User: The target, a surface-adhesin E family protein from Burkholderia ubonensis, is: MRTTIFLVGAGLALLATAASASNWTPIGRTQSGLLEYETATTKYRGSNVVVWYRVTYDQPQSAPIGKYDREVVRVDIDCANDTAVFLAETFLLRGEAIFSPGVQTPAGQIGPDSLIHYVEQAACKSQ
The starting antibody Fv, heavy and light chains, is: VH: EVKLLESGPGLVQPSQTLSLTCTVSGFSYDGYEVSWVRQPPGKGLEWIAAIDHFGLMYYNSALKSRLSINRDTSKSQVFLKMNSLQTEDTAIYFCTRYEKYSNLAYWGPGTMVTVSS VL: DIQMTQSPPSLSASLGDKVTITCQASQDVSTKLAWYQQKPGKAPRQLIRYASTLLLGTPSRFSGSGSGRDFSFSISNVASEDIASYYCLQYLNLSTFGAGTKLEIK

Here is the predicted structure of the unmutated complex.
């Protein structure tokens, strides 16, 4: 599947570029929803992988930021050292972004009983 | 309303392992993000470790080789372990959290840990 | 590791005074600087984050300023309930408390 990029400028032809549709691969279920990671655009660099993961909740969640039914997160995982840096987080309701806080964590150790633990297992195993 | 409560052994011997529990009650978007802070008697505050809402673990560099933080989200608990205790580890140990989206901070009352033979 | 140098270590003030406490970071911490109050026998209370943003419930007579490496915290119209120790905390990379400042009322 492809995303067409429309370039505007003198003499430019319309360029149809191959854009990967997202490919959300299930990792497993939490108590409240489905955990998936995106495999079509995942990039591996040495022992690191930059990956998107998401949680789709069975019931909308309520928090001070508002109601949401999905989180989408971008993370850089160091598969060799079991550390991660979180890069982006977006909360959605019915497909519309409601809140996207700036995220740039320090590199932290991936602990058990965390979504990132399971994302690491899935994404680093595929390398 | 978020509340935090520390529990621990009170008195421990040198060379033993300290095990502390922070029980979190009340609903929060940030889940089980917790920091541990200690204060030796008559002295200042020292940050020890944290686990963030993503589940990343962070440690005070001087103590890192003796520390382990983890959580059990099914029990709403965060745990701190410290190996090879010494008398200078005698302190009040607090768990605390900051909720970024509500701009509120919460502290437990602290639990005293005395390391003595 | 980022070190925090807090001064003065103790401070004596009269009621109604304005007092100022400083913290200096060994590295640039941007605005990732918090201020805490601890009254005798109590758990600490966070007053300020992001160098200058008051937490909900912090009286407006407390203020903070600074960025980078140099930070100040002030109390205007000091009251008897302000007898406490005050600490800065950097939280850019790990976290580090300053050594504290004990405020006494003359």
């Amino acid at each position: 599947m492809r995303t067409t990029i429309f370039l505007v400028g003198a003499g430019l032809a319309l360029l149809a570029t191959a854009a990967s549709a997202s490919n959300w691969t299930p990792i497993g279920r939490t108590q409240s929803g489905l955990l998936e990671y995106e495999t079509a655009t995942t990039k591996y660099r040495g022992s690191n992988v930059v990956v998107w993961y998401r949680v789709t909740y069975d019931q909308p969640q309520s928090a001070p930021i508002g109601k949401y039914d999905r989180e989408v997160v971008r993370v850089d995982i160091d598969c060799a050292n079991d550390t991660a840096v979180f890069l982006a987080e977006t909360f959605l309701l019915r497909g519309e972004a409601i809140f996207s806080p700036g995220v740039q964590t320090p590199a932290g150790q991936i602990g058990p009983d965390s979504l990132i633990h399971y994302v690491e297992q899935a994404a680093c195993k595929s390398q | 309303e978020v509340k935090l409560l520390e529990s621990g052994p009170g008195l421990v011997q040198p060379s033993q392992t300290l095990s502390l529990t922070c029980t979190v009650s009340g609903f929060s978007y940030d889940g089980y993000e917790v920091s541990w802070v200690r204060q030796p008697p008559g002295k200042g505050l020292e940050w020890i470790a944290a686990i963030d809402h993503f589940g990343l673990m962070y440690y005070n560099s001087a103590l890192k080789s003796r520390l382990s933080i983890n959580r059990d989200t099914s029990k709403s608990q965060v745990f701190l372990k410290m190996n090879s205790l010494q008398t200078e580890d005698t302190a009040i140990y607090f768990c605390t959290r900051y909720e970024k989206y509500s701009n509120l901070a919460y502290w437990g009352p602290g639990t005293m840990v005395t390391v003595s033979s | 590791d980022i070190q925090m140098t807090q001064s003065p270590p103790s401070l004596s003030a009269s009621l109604g005074d304005k007092v100022t406490i400083t913290c200096q970071a060994s590295q640039d911490v941007s605005t990732k600087l918090a201020w805490y109050q601890q009254k005798p026998g109590k758990a600490p209370r966070q007053l300020i984050r992001y160098a200058s943003t008051l937490l909900l419930g912090t009286p407006s007579r407390f203020s903070g300023s600074g960025s980078g490496r140099d930070f100040s915290f002030s109390i205007s119209n000091v009251a008897s309930e302000d007898i406490a120790s005050y600490y800065c905390l950097q939280y850019l990379n790990l976290s580090t408390f300053g050594a504290g400042t004990k405020l006494e009322i003359k």
Where does it sit?

Reply: All structures and outcomes here are computed predictions, with no binding measurements behind them. Numbering is sequential along each chain. In heavy CDR-H2, Phe54 and Leu56 pack around target Phe86, Gly55 and Met57 form backbone hydrogen bonds with target Gly111 and Gln109, and Tyr58 hydrogen-bonds to the backbone of target Pro106. Heavy Tyr101, in CDR-H3, lies against target Ile65, Phe99 and Pro101.

User: What do heavy Y98E and light Y91F do in the first round?

Reply: The variant is predicted to bind more tightly and becomes the parent sequence, the base for further changes. Neither position, in CDR-H3 and CDR-L3, touches the target steadily before or after, so contacts don't explain the gain.

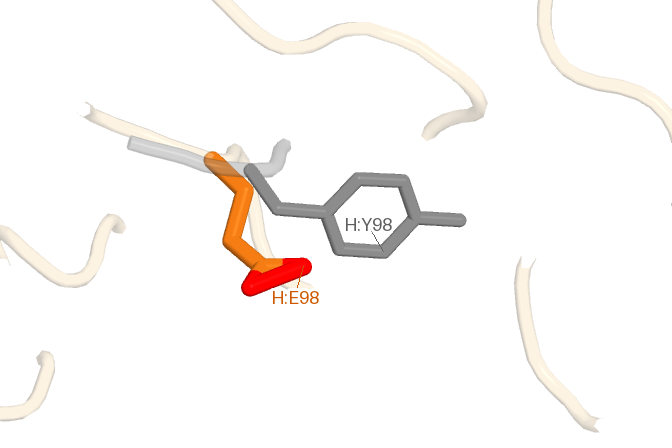
Heavy Y98E, old side chain gray and new one orange; target residues, blue in these close-ups, are too distant to appear. Each close-up shows one of several predicted models, with close polar atoms joined by dashes; only those that persist from model to model count as bonds in the text.

User: And heavy F54L with G55A?

Reply: Computed binding drops sharply, so the parent sequence stays. The antibody can no longer be placed reliably. Heavy Phe54 had packed against target Phe86, Glu89, Val103 and Thr105. Leucine may fill that space poorly, or alanine's methyl may disturb the backbone bond to target Gly111.

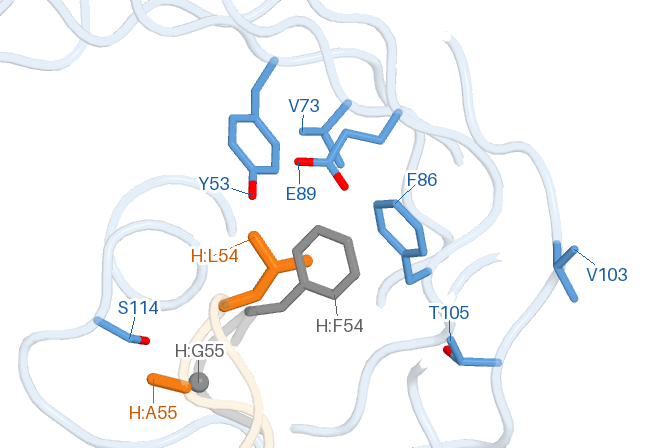
Heavy F54L and G55A with target Phe86, Glu89, Val103 and Thr105.

User: What about heavy Y58L and light L92D?

Reply: The modelled interaction gets weaker, and both are dropped. Leucine loses heavy Tyr58's hydrogen bond and its packing along target Pro106 to Gly108, while light position 92 stops grazing target Pro106. The antibody shifts, and a new salt bridge from heavy Lys100 to target Glu71 apparently fails to compensate.

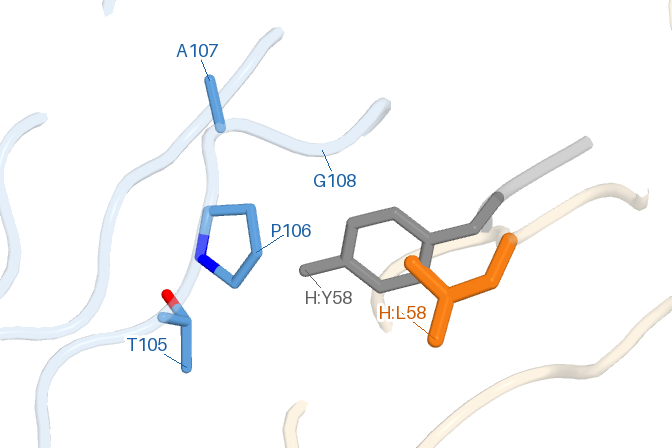
Heavy Y58L beside target Thr105 to Gly108.

User: How do heavy G31L and N103D fare?

Reply: Computed binding goes up, and both join the parent sequence. In CDR-H1, leucine reaches target Phe91, where glycine had no lasting contact. Heavy position 103 stays clear of the target, and some framework contacts with target Asp113 disappear. The added hydrophobic packing is a plausible cause, though the changes aren't separated.

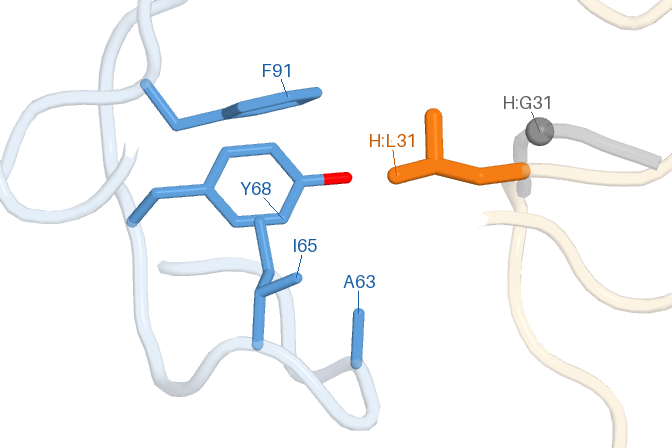
Heavy G31L near target Ala63, Ile65, Tyr68 and Phe91.

User: Next, heavy Y29W and Y58N?

Reply: Predicted binding is about the same, so neither is kept. Tryptophan preserves heavy Tyr29's packing on target Ala63 and Pro64, adds target Ile65 and hydrogen-bonds to target Tyr68. Framework contacts with target Asp113 return too. Asparagine, however, loses the bond to target Pro106 and only skims that stretch, so gains and losses may cancel.

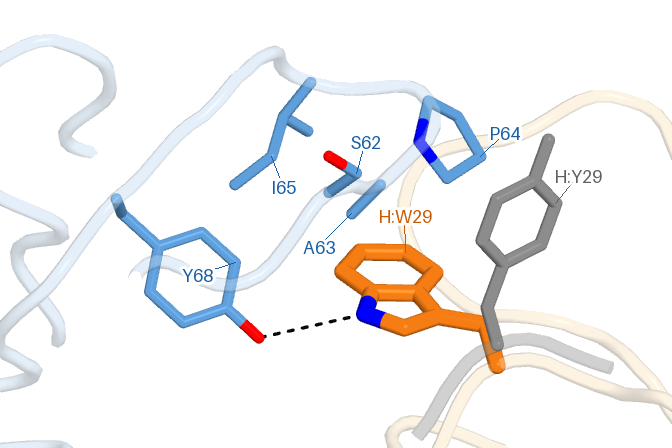
Heavy Y29W beside target Ala63, Pro64, Ile65 and Tyr68.

User: What happens with heavy Y29I, heavy F54M and light N93Y?

Reply: This combination is predicted to bind more weakly and is set aside. Heavy Ile29 lets go of target Ala63 and Pro64, and heavy Met54 leaves target Phe86 for Tyr53, Leu115 and Ile116. Light Tyr93 packs on target Pro106, which asparagine only brushed, but the antibody moves and loses its backbone bond to target Gly111.

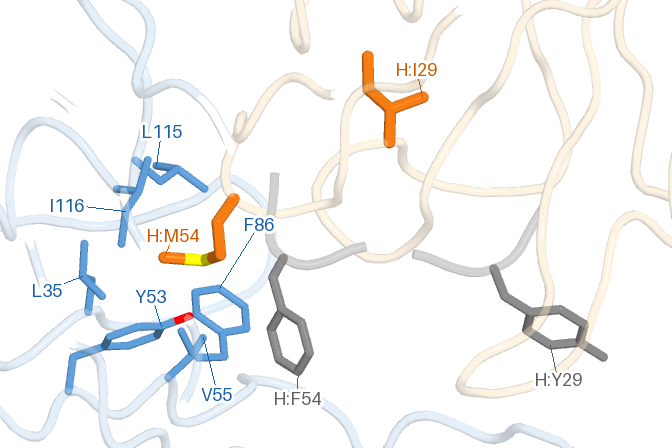
Heavy F54M and Y29I, the old binder overlaid on the new pose, with target Tyr53, Phe86, Leu115 and Ile116.

User: And heavy D30E, Y59I and S102D?

Reply: The modelled interaction is essentially unchanged, as is the parent sequence. Heavy positions 30 and 59 lose faint contacts with target Gln61 and Gln109, and heavy Asp102 only grazes target Pro64, where serine packed. These contacts seem peripheral.

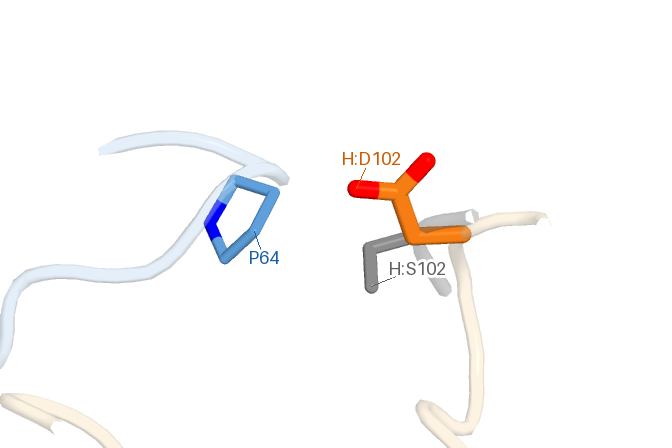
Heavy S102D beside target Pro64.

User: What does heavy F54M do alongside Y101F?

Reply: The modelled interaction gets much weaker, so neither stays. Heavy Met54 still reaches target Phe86 but loses Glu89, Val103 and Thr105. Heavy Phe101 retains most of tyrosine's hydrophobic contacts, yet lacks the hydroxyl that bonded to target Glu89. Both changes withdraw from that glutamate, which may matter; heavy Tyr58's bond to target Pro106 also goes.

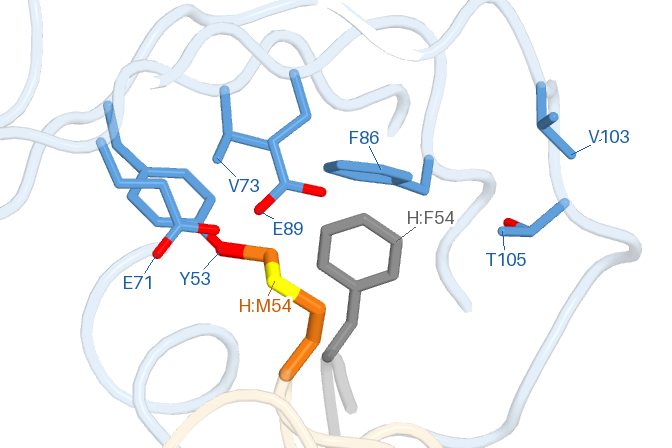
Heavy F54M amid target Tyr53, Val73, Phe86 and Glu89.

User: How about heavy L31S and F54V?

Reply: Computed binding goes down a long way, and the pair is discarded. Heavy Ser31 still touches target Phe91, with less hydrophobic surface to offer. Heavy Val54 keeps target Phe86 but trades its other partners for Leu115 and Ile116, and heavy His53 swaps its hydrogen bond from target Glu89 to Glu71. Valine may be too small to stand in for the ring.

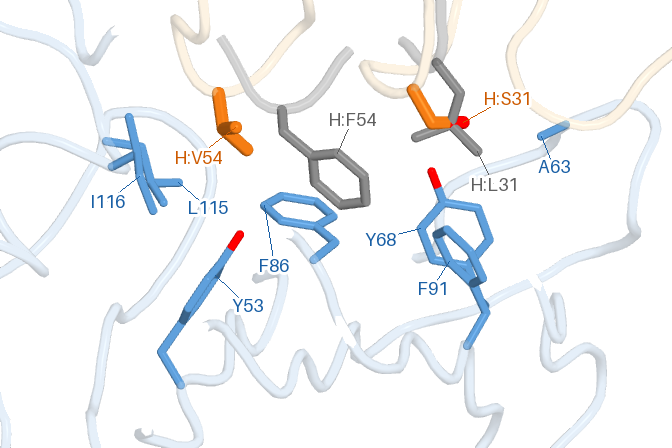
Heavy F54V and L31S with target Phe86, Phe91, Leu115 and Ile116.

User: What follows from heavy Y29S and L56Y?

Reply: The variant is predicted to bind far more weakly, with no dependable placement, and is not kept. Heavy Leu56 had nestled among target Ala84, Phe86, Gly108 and Ile110, where tyrosine may be too bulky. Serine also removes the ring that lay on target Ala63 and Pro64, so either change could be responsible.

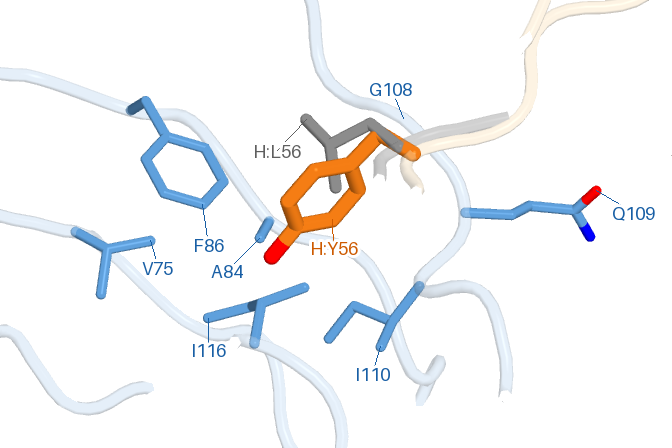
Heavy L56Y, overlaid on the earlier pose, among target Ala84, Phe86, Gly108 and Ile110.

User: And a round with heavy Y29N, Y59F and Y101V?

Reply: Computed binding falls steeply, leaving the parent sequence in place. Heavy Asn29 exchanges its packing for a backbone bond to target Ser62, and heavy Phe59 sits more closely on target Gln109. Heavy Val101 keeps target Ile65 and Phe99 but loses Glu89, Phe91 and Pro101. The antibody shifts, perhaps for want of the rings at 29 and 101.

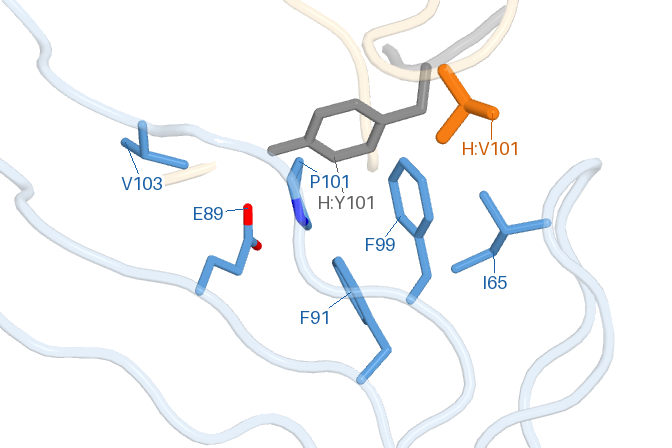
Heavy Y101V with target Ile65, Glu89, Phe91, Phe99 and Pro101.

User: What about heavy D30H with Y101N?

Reply: The modelled interaction becomes far weaker, and neither carries forward. Heavy Asn101 holds none of tyrosine's contacts, as might be expected of a short polar group facing a hydrophobic patch. The antibody repositions, with heavy His30, formerly an aspartate brushing target Gln61, settling on target Ile65 and Phe91.

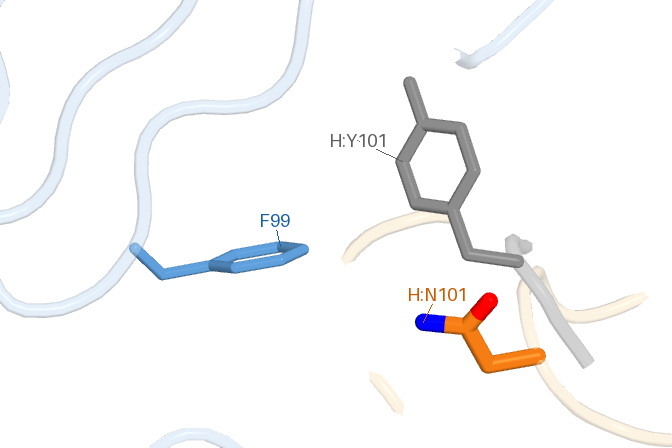
Heavy Y101N, the old binder overlaid on the new pose, with target Phe99.

User: How do heavy D52N, heavy K100S and light T31N turn out?

Reply: Together they are predicted to bind more tightly, and all enter the parent sequence. Heavy Asn52 grazes target Thr105, as aspartate did, and now Thr3; the other positions have no stable contact before or after. Heavy Leu31 gains target Ile65, while heavy Phe54 loses target Val103 and heavy Ser102 loses target Pro64. These contacts offer no clear explanation.

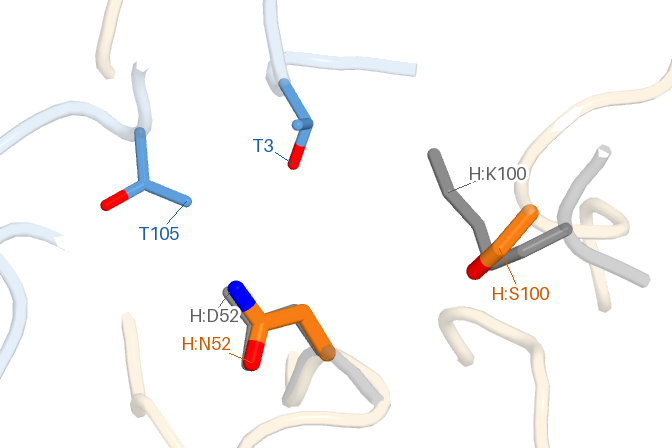
Heavy D52N and K100S with target Thr3 and Thr105.

User: And heavy F54H, heavy E98Y and light L92Y?

Reply: Computed binding goes down, so they are left out. Heavy His54 keeps target Phe86 and hydrogen-bonds to Glu89, but loses Thr105. Restoring heavy Tyr98 removes a bond that glutamate now makes to the backbone of target Met1. Light position 92 remains marginal. The more polar ring or the lost bond could account for the decline.

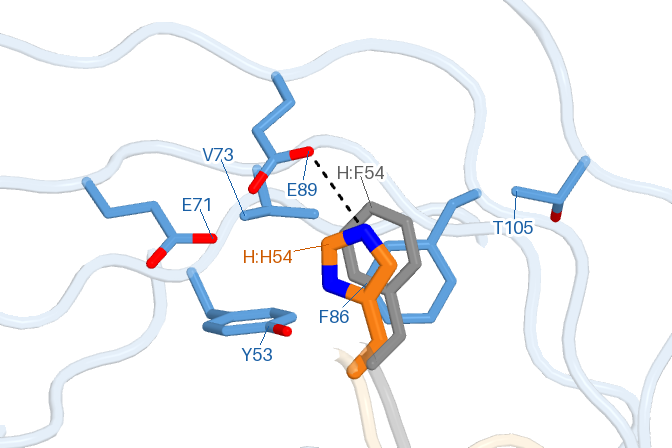
Heavy F54H near target Phe86, Glu89 and Thr105.

User: What do heavy F54Y, heavy Y58E and light S95G do?

Reply: The result is predicted to bind much more weakly and is not adopted. Heavy Tyr54 likewise gains a bond to target Glu89 and loses Thr105. Heavy Glu58 forms a salt bridge with target Arg2 but gives up target Pro106 and Gly108, and light Gly95 loses serine's bond to that arginine. The new polar contacts apparently don't repay those losses.

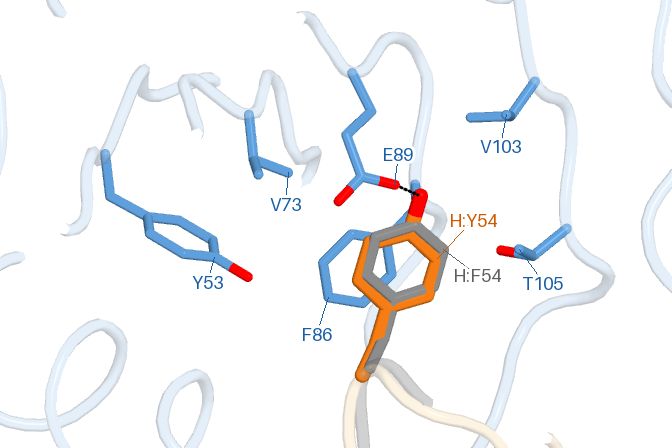
Heavy F54Y near target Phe86, Glu89, Val103 and Thr105.

User: Which design comes out best overall?

Reply: It carries heavy G31L, D52N, Y98E, K100S and N103D with light T31N and Y91F, and is predicted to bind far more tightly than the start, with a confidently modelled interface.
Its sequence is: VH: EVKLLESGPGLVQPSQTLSLTCTVSGFSYDLYEVSWVRQPPGKGLEWIAAINHFGLMYYNSALKSRLSINRDTSKSQVFLKMNSLQTEDTAIYFCTREESYSDLAYWGPGTMVTVSS VL: DIQMTQSPPSLSASLGDKVTITCQASQDVSNKLAWYQQKPGKAPRQLIRYASTLLLGTPSRFSGSGSGRDFSFSISNVASEDIASYYCLQFLNLSTFGAGTKLEIK

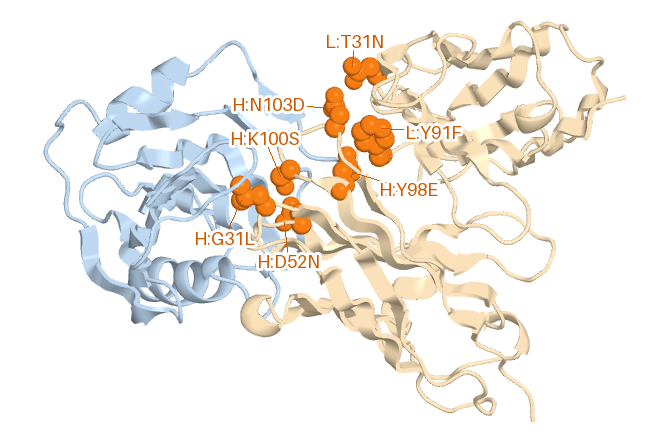
The final complex, target pale blue and binder pale orange, with side chains that differ from the start as orange spheres.

User: What does this target want from a binder?

Reply: Changes came in groups, so individual roles are inferred. The predictions favor an intact CDR-H2: heavy Phe54 and Leu56 around target Phe86, Gly55 and Met57 pairing with the target backbone, and Tyr58 along target Pro106. They also favor heavy Tyr101, its ring on the hydrophobic patch around target Ile65, Phe91 and Phe99 and its hydroxyl on target Glu89. Heavy Leu31 adds to that patch, and a large aromatic at heavy 29 suits target Ala63 and Pro64.

At the target's N-terminus, the best model has heavy Glu33 and light CDR-L3 holding Arg2, with heavy Glu98 and light Phe91 meeting Met1, though these contacts are less well probed.

The predictions argue against replacing heavy Phe54 or Tyr101, even conservatively, since every variant doing so has weaker computed binding. They also caution against extra bulk at heavy 55 or 56, losing the ring at heavy 29, and trading established packing for a new hydrogen bond or salt bridge.